The target was an NYN domain-containing protein from Helicobacter, possibly a single domain of it: MRVCVFVDGFNLYHALLALGDKSLKWVDLRALISCYLDGGDILEQVYYFSALLESNVEKKAKHLEYIHALETKGVTAILGKFKKKSLKCKACNALYTAYEEKQSDVNIAIQMLEDAFLDRCDKMILVSADTDFVSTVKKIRRLFPEKKMILLAPPKRLNRCYELRAAVHASLEIKKAHIKKSLFNPIYVLLVQSTETQIFKNA

The starting binder was a 115-residue nanobody: EVQLVESGGGLVQAGESLRLSCAASGSSATMILAGWYRQPPGKQREGVAAIDLFGKPSYAESVKGRFAISKANAKNTVYLQMNSLRPEDTAVYYCKVLIGDDLYWGQGTQVTVSS

The predicted pose of the binder on its target:
């Protein structure tokens, strides 16, 4: 089957952090997903959905490094934006900026609909435990009944998403052991960064 | 009762351009996705291009850089500009739309590209 995979970046990230091992956030998503494919499956696309936190330069830079590493493995990153919201402090009347994440869930839903609409895959794998996707999954199943919908729940999350499990054809859970053997090699990350730096310096 | 009116097909020579249009009527619901499929002679129908409710386009790899999809929300119309046409682009082109909760297909328009 032709397979498209839709990774909810923040939902997965929080589940990885909850495992208590910081190294697990450097997971090669294409390698990890390959652990859950059937024989004869062809992995057409892996989409990574997230947003950059513009207010924290260090976190943004680390996040961009991860996105870059994913892109070298053929993952397509689709980024939403945090919207600025001006708020007034009740205690001091000072204006301050708050950020509210927008569009990530909408981006996932639209990309899933688009890939089904254009017949880009036979099997769709959603990596998320967010029940907000129940309506999207149900709509795709009604409109495109030939598509096989799979939930690949983040670690320790499968028991928390009953509605989403009921909406898909089948569900699986990401195991810590598969994450551990799918990590980016630290030397590979350094080589990717060095190559891109040389390209820009030599251009 | 949604109706799709397709236009703009025809016979052209390789390297020339055509513009397809598809006007939707009969619904006030939001057009979530709109686009085109094509069916080349003796082949299966394939997706060509789509545009979402935010105006973001998407293309099949075989047409990237040559075709451009756009829409006019006020007219409920989607357009496909087909540039640098090749004989392999010869097909019946079908408008497809997702309006509200339902899919609708146009009747198809023939595009023939002679070498």
């Amino acid at each position: 089957m032709r397979v498209c995979v839709f990774v909810d970046g923040f939902n997965l990230y929080h589940a990885l952090l909850a495992l208590g091992d910081k190294s697990l956030k450097w997971v090669d998503l294409r390698a990890l997903i390959s652990c859950y494919l059937d024989g004869g499956d062809i992995l057409e696309q892996v989409y990574y959905f997230s947003a950059l936190l513009e207010s924290n330069v260090e976190k943004k830079a680390k996040h961009l490094e991860y996105i870059h590493a994913l892109e070298t493995k053929g993952v397509t990153a689709i980024l939403g934006k945090f919207k600025k919201k001006s708020l007034k402090c009740k205690a001091c009347n000072a204006l301050y900026t708050a950020y509210e994440e927008k569009q990530s869930d909408v981006n996932i839903a639209i990309q899933m609909l688009e890939d089904a609409f254009l017949d880009r895959c036979d099997k769709m794998i959603l990596v998320s435990a967010d029940t907000d996707f129940v309506s999207t999954v149900k709509k795709i199943r009604r409109l495109f009944p030939e598509k096989k919908m799979i939930l690949l729940a983040p670690p320790k999350r499968l028991n928390r998403c009953y509605e989403l499990r009921a909406a898909v054809h089948a569900s699986l859970e990401i195991k810590k052991a598969h994450i551990k053997k799918s990590l980016f090699n630290p030397i590979y990350v350094l080589l990717v960064q060095s190559t891109e730096t040389q390209i820009f310096k030599n251009a | 009762e949604v109706q799709l009116v397709e236009s703009g097909g025809g016979l052209v020579q390789a390297g020339e351009s055509l513009r397809l249009s598809c006007a939707a009527s009969g619904s006030s619901a939001t057009m979530i996705l709109a686009g085109w499929y094509r069916q080349p002679p003796g082949k299966q129908r394939e997706g060509v291009a789509a545009i979402d409710l935010f105006g973001k386009p998407s293309y099949a790899e075989s047409v990237k850089g040559r075709f451009a999809i756009s829409k006019a929300n006020a007219k409920n119309t989607v357009y496909l500009q087909m540039n640098s046409l090749r004989p392999e682009d010869t097909a019946v082109y079908y408008c497809k739309v997702l309006i509200g909760d339902d899919l609708y297909w146009g009747q198809g328009t023939q595009v023939t590209v002679s070498s």

The site was largely helical, with a hydrophobic surface formed by target Val106, Ile110, Leu113, Phe117, Leu118, Leu143 and Phe144. Its charged residues were Glu114, Asp119, Arg120, Lys139 and Arg142. The nanobody met it with all three CDR loops and framework Tyr37.

Residues are numbered sequentially along each chain, without an antibody numbering scheme. Every structure and outcome here reflects a computed view of the interface, not a laboratory measurement. Each variant was made from the best design so far, called the working design, and compared with it.

## Variant 1: position 98

For binder Leu98 to Met, in CDR3, the model indicated impaired binding. Leucine had packed against target Leu143, while the more flexible methionine also reached Phe117 and Phe144. The wider reach did not account for the loss, showing that extra contacts need not mean a better fit. Leu98 stayed.

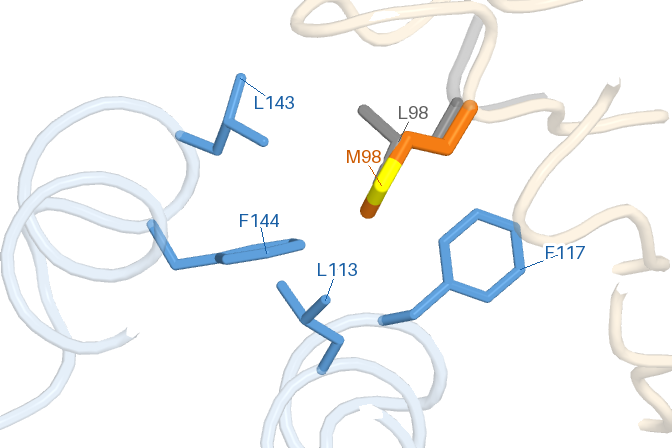
Leu98 to Met beside target Leu113, Phe117, Leu143 and Phe144, with the old side chain gray, the new one orange and target residues blue. The close-ups each come from a single predicted structure, whose polar contacts are dashed; the discussion ignores those that don't recur across predictions.

## Variant 2: position 53

Once Leu53 to Ser was introduced in CDR2, the predicted interaction weakened sharply. Leucine had rested on target Ile110, and with serine the binder could not be placed reliably. A small polar side chain probably left that hydrophobic surface poorly covered.

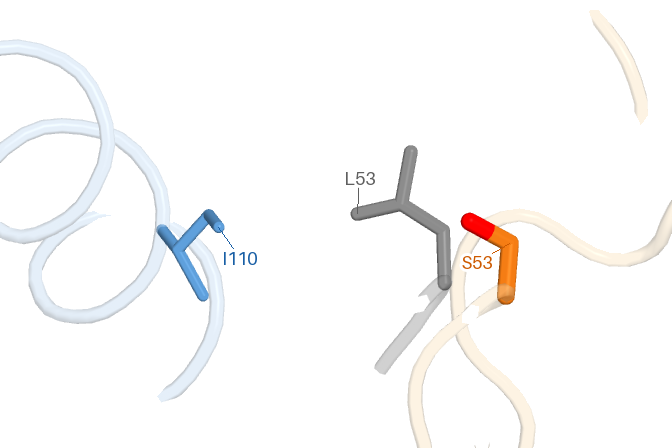
Leu53 to Ser beside target Ile110.

## Variant 3: positions 34, 53 and 58

Ala34 to Arg, Leu53 to Ile and Ser58 to Ile together gave what was likely a far poorer binder than the working design. Ala34 had grazed target Phe117, Leu53 had lain against Ile110, and Ser58 had hydrogen-bonded to Glu114 and Arg120. No dependable arrangement emerged for the variant. Isoleucine lacks serine's hydroxyl, but any of the three mutations could have been responsible.

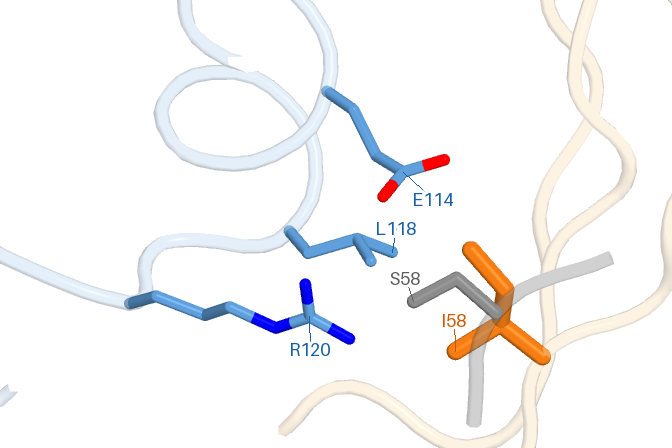
Ser58 to Ile beside target Glu114, Leu118 and Arg120.

## Variant 4: position 98

Given Leu98 to Thr, the variant was expected to fall far short of the working design in binding. Where leucine had met target Leu143, threonine left the whole complex uncertain. Being shorter and partly polar, it presumably suited this hydrophobic spot even less than methionine had.

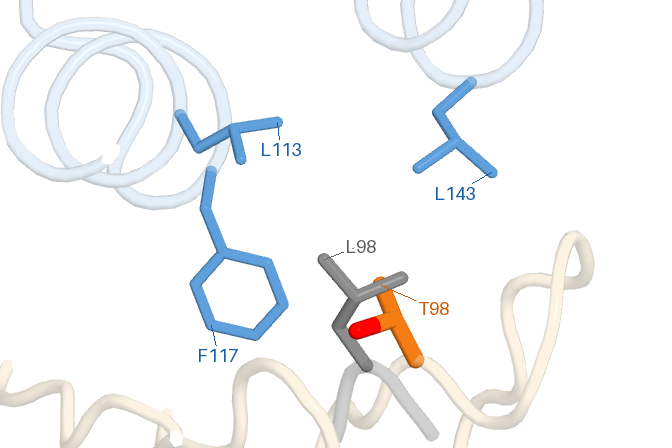
Leu98 to Thr beside target Leu113, Phe117 and Leu143.

## Variant 5: position 50

The prediction for Ala50 to Trp, in CDR2, was severely impaired binding. Alanine's methyl group had fitted against target Phe117 and Leu118, whereas tryptophan yielded no trustworthy complex. With the surfaces already so close, there was probably no room for an indole ring.

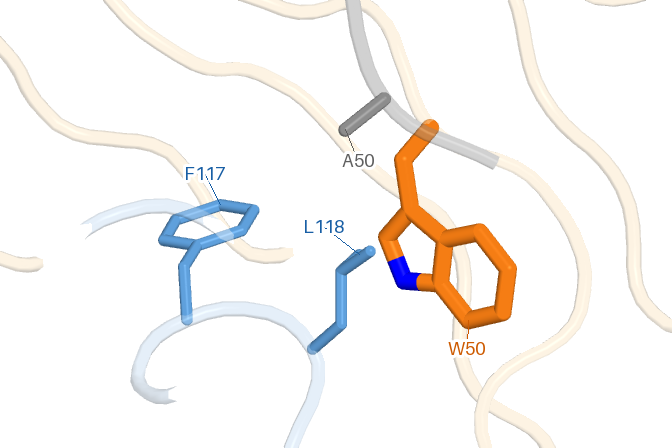
Ala50 to Trp beside target Phe117 and Leu118.

## Variant 6: positions 33, 58 and 103

With Leu33 to Val, Ser58 to Arg and Leu103 to Ile in place, the computed interaction became much weaker. Leu33 had covered target Leu113 and Phe117, Ser58 had bonded to Glu114 and Arg120, and Leu103 had packed against Phe117, Leu143 and Phe144. The variant's placement was unresolved. Reshaping both leucines and putting a positive charge near Arg120 were all plausible costs, but could not be separated.

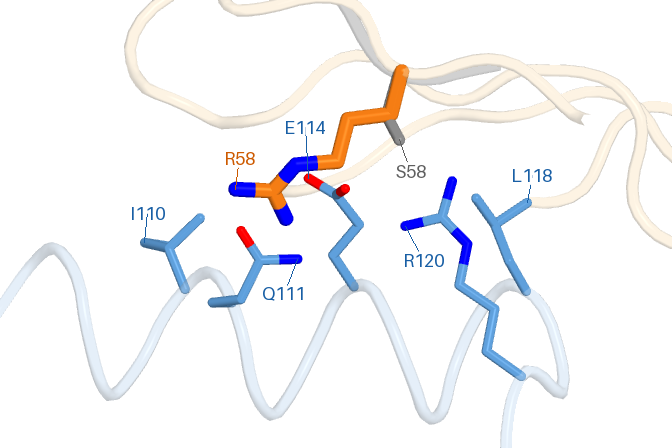
Ser58 to Arg, with the variant overlaid on the earlier pose, beside target Ile110, Gln111, Glu114, Leu118 and Arg120.

## Variant 7: position 52

Asp52 to Thr, in CDR2, made for a much poorer predicted binder. Aspartate had packed on target Ile110 while sitting near the like charge of Glu114, and threonine only brushed both. Binder Phe54 gained contact with Ile110, and Lys56 and Asp101 formed salt bridges with target Glu114 and Arg142, respectively. However, binder Tyr59 lost its backbone hydrogen bond to Arg120.

Removing an apparent repulsion was therefore not enough. Aspartate may have helped hold the loop in shape, though the contacts did not settle this.

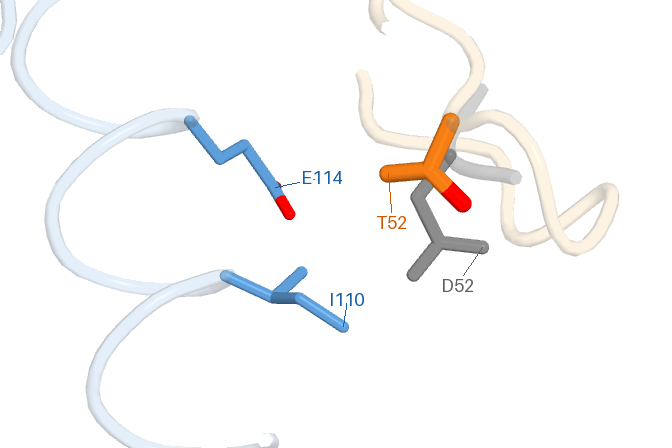
Asp52 to Thr beside target Ile110 and Glu114.

## Variant 8: position 33

With Leu33 to Ala in CDR1, the variant was expected to bind far less well than the working design. Leucine had spanned target Leu113 and Phe117, and without it no clear binding mode was found. Cutting the side chain back to a methyl group probably opened a gap in the hydrophobic center.

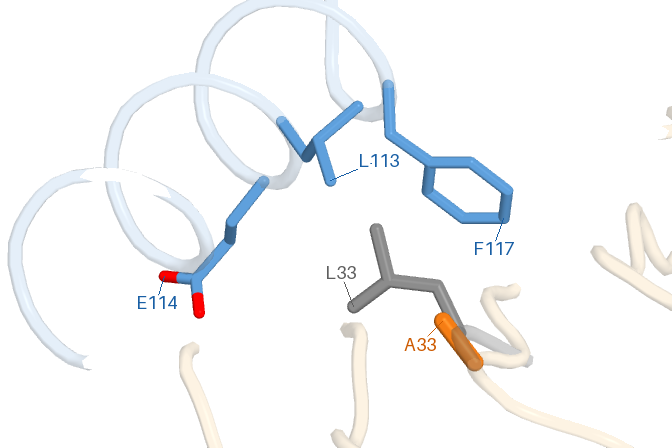
Leu33 to Ala, with the variant overlaid on the earlier pose, beside target Leu113, Glu114 and Phe117.

## Variant 9: positions 34, 59 and 102

For Ala34 to Val, Tyr59 to His and Asp102 to Ser, the model indicated improved binding. Valine grazed target Phe117, as alanine had. His59 only skimmed Arg120, where Tyr59 had made a backbone hydrogen bond. Ser102 gave up aspartate's salt bridge to Arg142 and lightly touched Leu143.

Meanwhile, binder Asp101 took up a salt bridge with Arg142, and Leu98 gained packing on Phe117. CDR3 may have settled more favorably, although no single mutation could be credited. All three were carried into the working design.

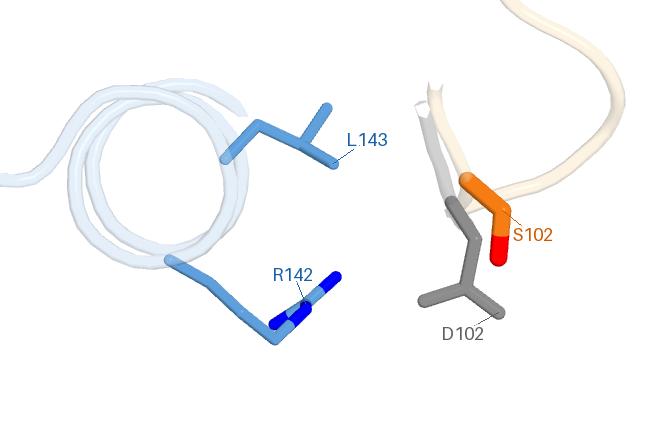
Asp102 to Ser beside target Arg142 and Leu143.

## Variant 10: positions 33, 53 and 98

Once Leu33 to Arg, Leu53 to Trp and Leu98 to Tyr were introduced, the modelled interaction weakened greatly. In the working design, Leu33 lay against target Leu113, Glu114 and Phe117, Leu53 now just brushed Ile110, and Leu98 met Phe117 and Leu143. The variant had no reliable placement. A charge and two bulky rings may have overloaded this surface, but their individual effects were unknown.

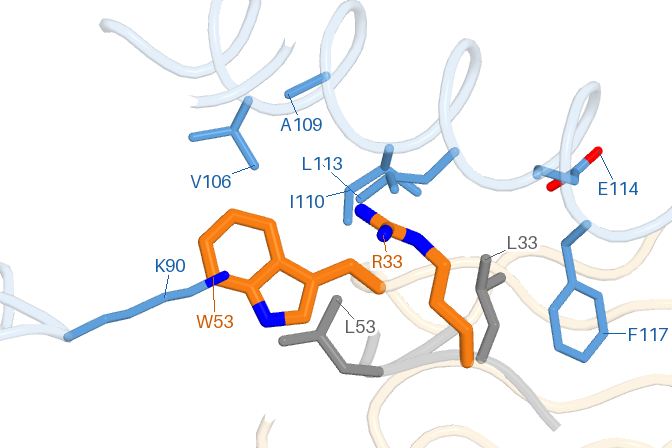
Leu33 to Arg and Leu53 to Trp, with the variant overlaid on the earlier pose, near target Lys90, Val106, Ala109, Ile110, Leu113, Glu114 and Phe117.

## Variant 11: position 99

Ile99 to Lys, in CDR3, gave what was likely a better binder than the working design. Neither side chain touched the target consistently, so the contacts offered no explanation. Lysine may simply have suited a solvent-facing position better. It was carried forward.

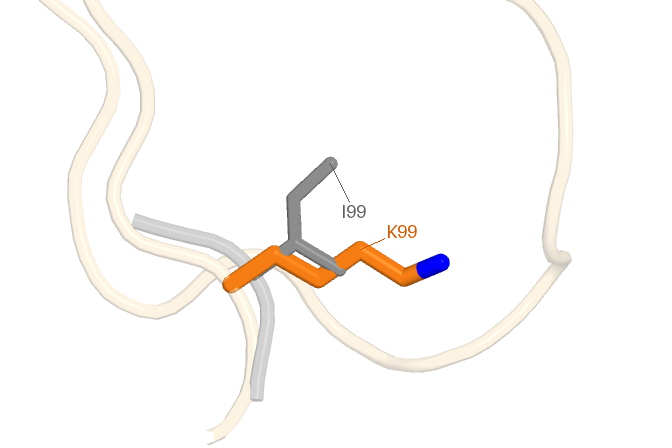
Ile99 to Lys, with no target residue close enough to draw.

## Variant 12: position 28

Given Ser28 to Val in CDR1, the variant was expected to surpass the working design in binding. Neither serine nor valine made lasting contact with the target. An indirect effect on loop shape was possible, as valine's branched side chain restricts the backbone. Val28 joined the working design.

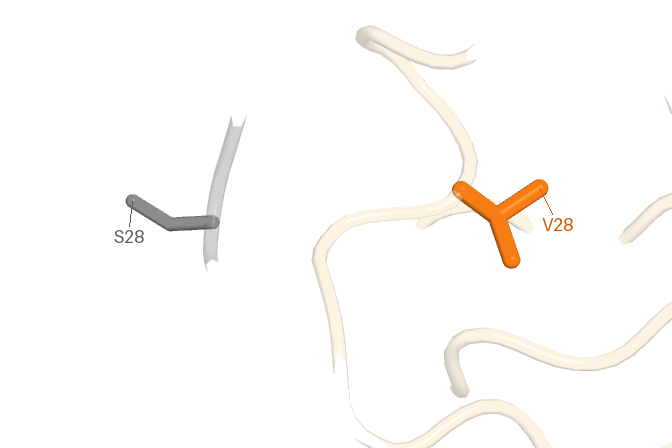
Ser28 to Val, with the old binder overlaid on the new pose and no target residue close enough to draw.

## Variant 13: position 103

The model's verdict on Leu103 to Tyr, in CDR3, was greatly impaired binding. Leucine had nestled among target Phe117, Leu143 and Phe144, but tyrosine kept only Leu143. Its rigid, hydroxyl-tipped ring apparently could not fit between the phenylalanines as leucine did.

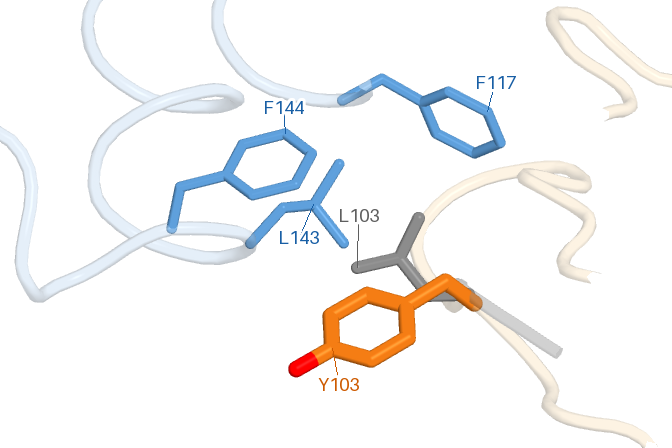
Leu103 to Tyr beside target Phe117, Leu143 and Phe144.

## Variant 14: positions 35, 100 and 101

After Gly35 to Phe, Gly100 to Asp and Asp101 to Trp, the predicted interaction was far weaker. Gly35 had grazed target Phe117, the Gly100 backbone had hydrogen-bonded to Lys139, and Asp101 had formed salt bridges with Lys139 and Arg142. The new complex could not be modelled with confidence. Tryptophan could not replace that charge pairing, and substituting the glycines may have caused crowding or strain, but the cause was not isolated.

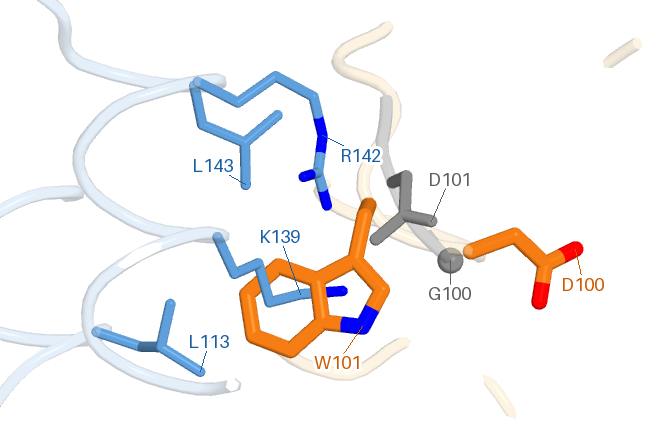
Asp101 to Trp and Gly100 to Asp, with the variant overlaid on the earlier pose, beside target Leu113, Lys139, Arg142 and Leu143.

## Variant 15: position 98

Leu98 to Ile produced a poorer predicted binder than the working design. Isoleucine kept target Phe117 and Leu143 and added Phe144, but binder Leu103 lost its packing on Phe117. Binder Asp52 also no longer lay near target Glu114. Like methionine, isoleucine reached Phe144 without benefit, suggesting that leucine's particular shape mattered beyond its hydrophobicity.

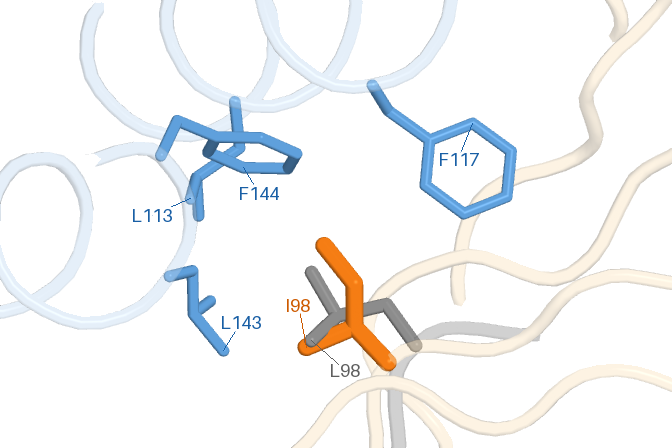
Leu98 to Ile beside target Leu113, Phe117, Leu143 and Phe144.

## Variant 16: positions 33, 58 and 100

Given Leu33 to Pro, Ser58 to Arg and Gly100 to Ile, binding was expected to fall far below that of the working design. The original residues had supplied packing on target Leu113, Glu114 and Phe117, hydrogen bonds to Glu114 and Arg120, and a backbone bond to Lys139, respectively. No convincing complex remained. Proline and isoleucine might have distorted their loops, and arginine might have repelled Arg120, but the blame could not be divided.

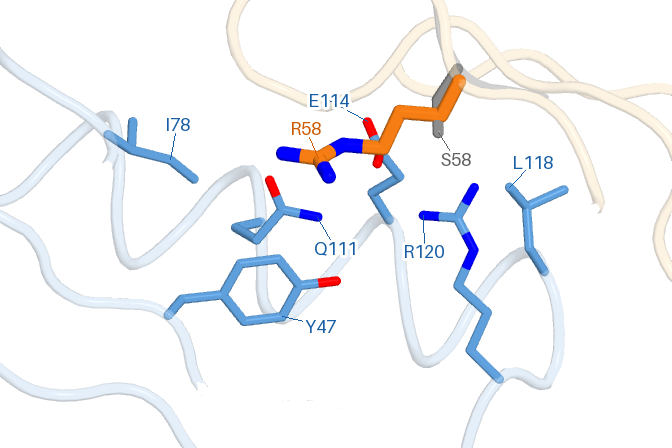
Ser58 to Arg, with the variant overlaid on the earlier pose, near target Tyr47, Ile78, Gln111, Glu114, Leu118 and Arg120.

## Variant 17: position 103

For Leu103 to Val, the model indicated impaired binding. Of leucine's partners, target Phe117, Leu143 and Phe144, the shorter valine retained only Phe144. Together with the larger loss for tyrosine, this suggested a pocket matched to leucine's size and shape.

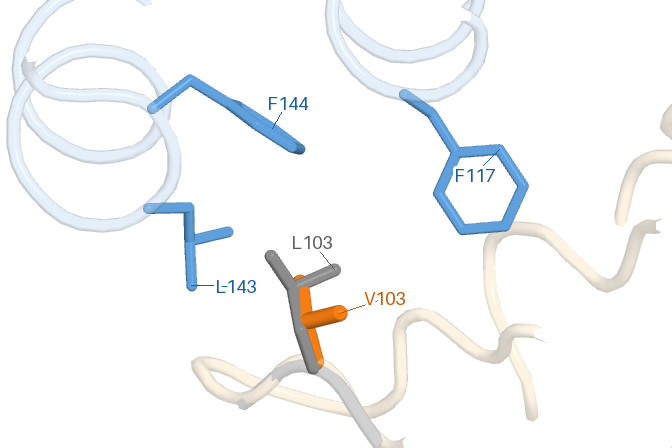
Leu103 to Val beside target Phe117, Leu143 and Phe144.

## The final design

The best design was variant 12, predicted to bind far better than the start, with a confidently modelled interface. It carried Ser28 to Val, Ala34 to Val, Tyr59 to His, Ile99 to Lys and Asp102 to Ser.

Its sequence was: EVQLVESGGGLVQAGESLRLSCAASGSVATMILVGWYRQPPGKQREGVAAIDLFGKPSHAESVKGRFAISKANAKNTVYLQMNSLRPEDTAVYYCKVLKGDSLYWGQGTQVTVSS

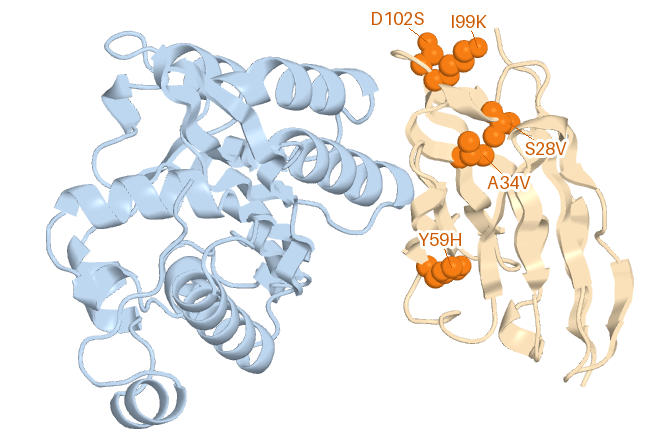
The final complex, with the target pale blue, the binder pale orange and side chains differing from the start as orange spheres.

## What the predictions favored

The predictions favored close aliphatic packing around target Phe117. That meant leucine at binder positions 33, 98 and 103, and a small alanine at 50. Binder Tyr37 and Lys96 also packed on Phe117 and hydrogen-bonded to the target backbone, while Phe54 covered Val106, though none of these was varied. Near target Ile110, leucine was preferred to serine at binder position 53, and aspartate to threonine at 52.

At the edges, the favored design paired binder Ser58 with target Glu114 and Arg120, and the acidic Asp101 with Lys139 and Arg142. The backbones of binder His59 and Gly100 bonded to Arg120 and Lys139, respectively. These positions were changed only in combinations, so their individual needs were less certain.

The predicted gains came from mutations at or beyond the margin of the interface. The changes to avoid were bulk at position 50 and shortening, reshaping or adding polarity to the central leucines, even when the replacement touched more of the target.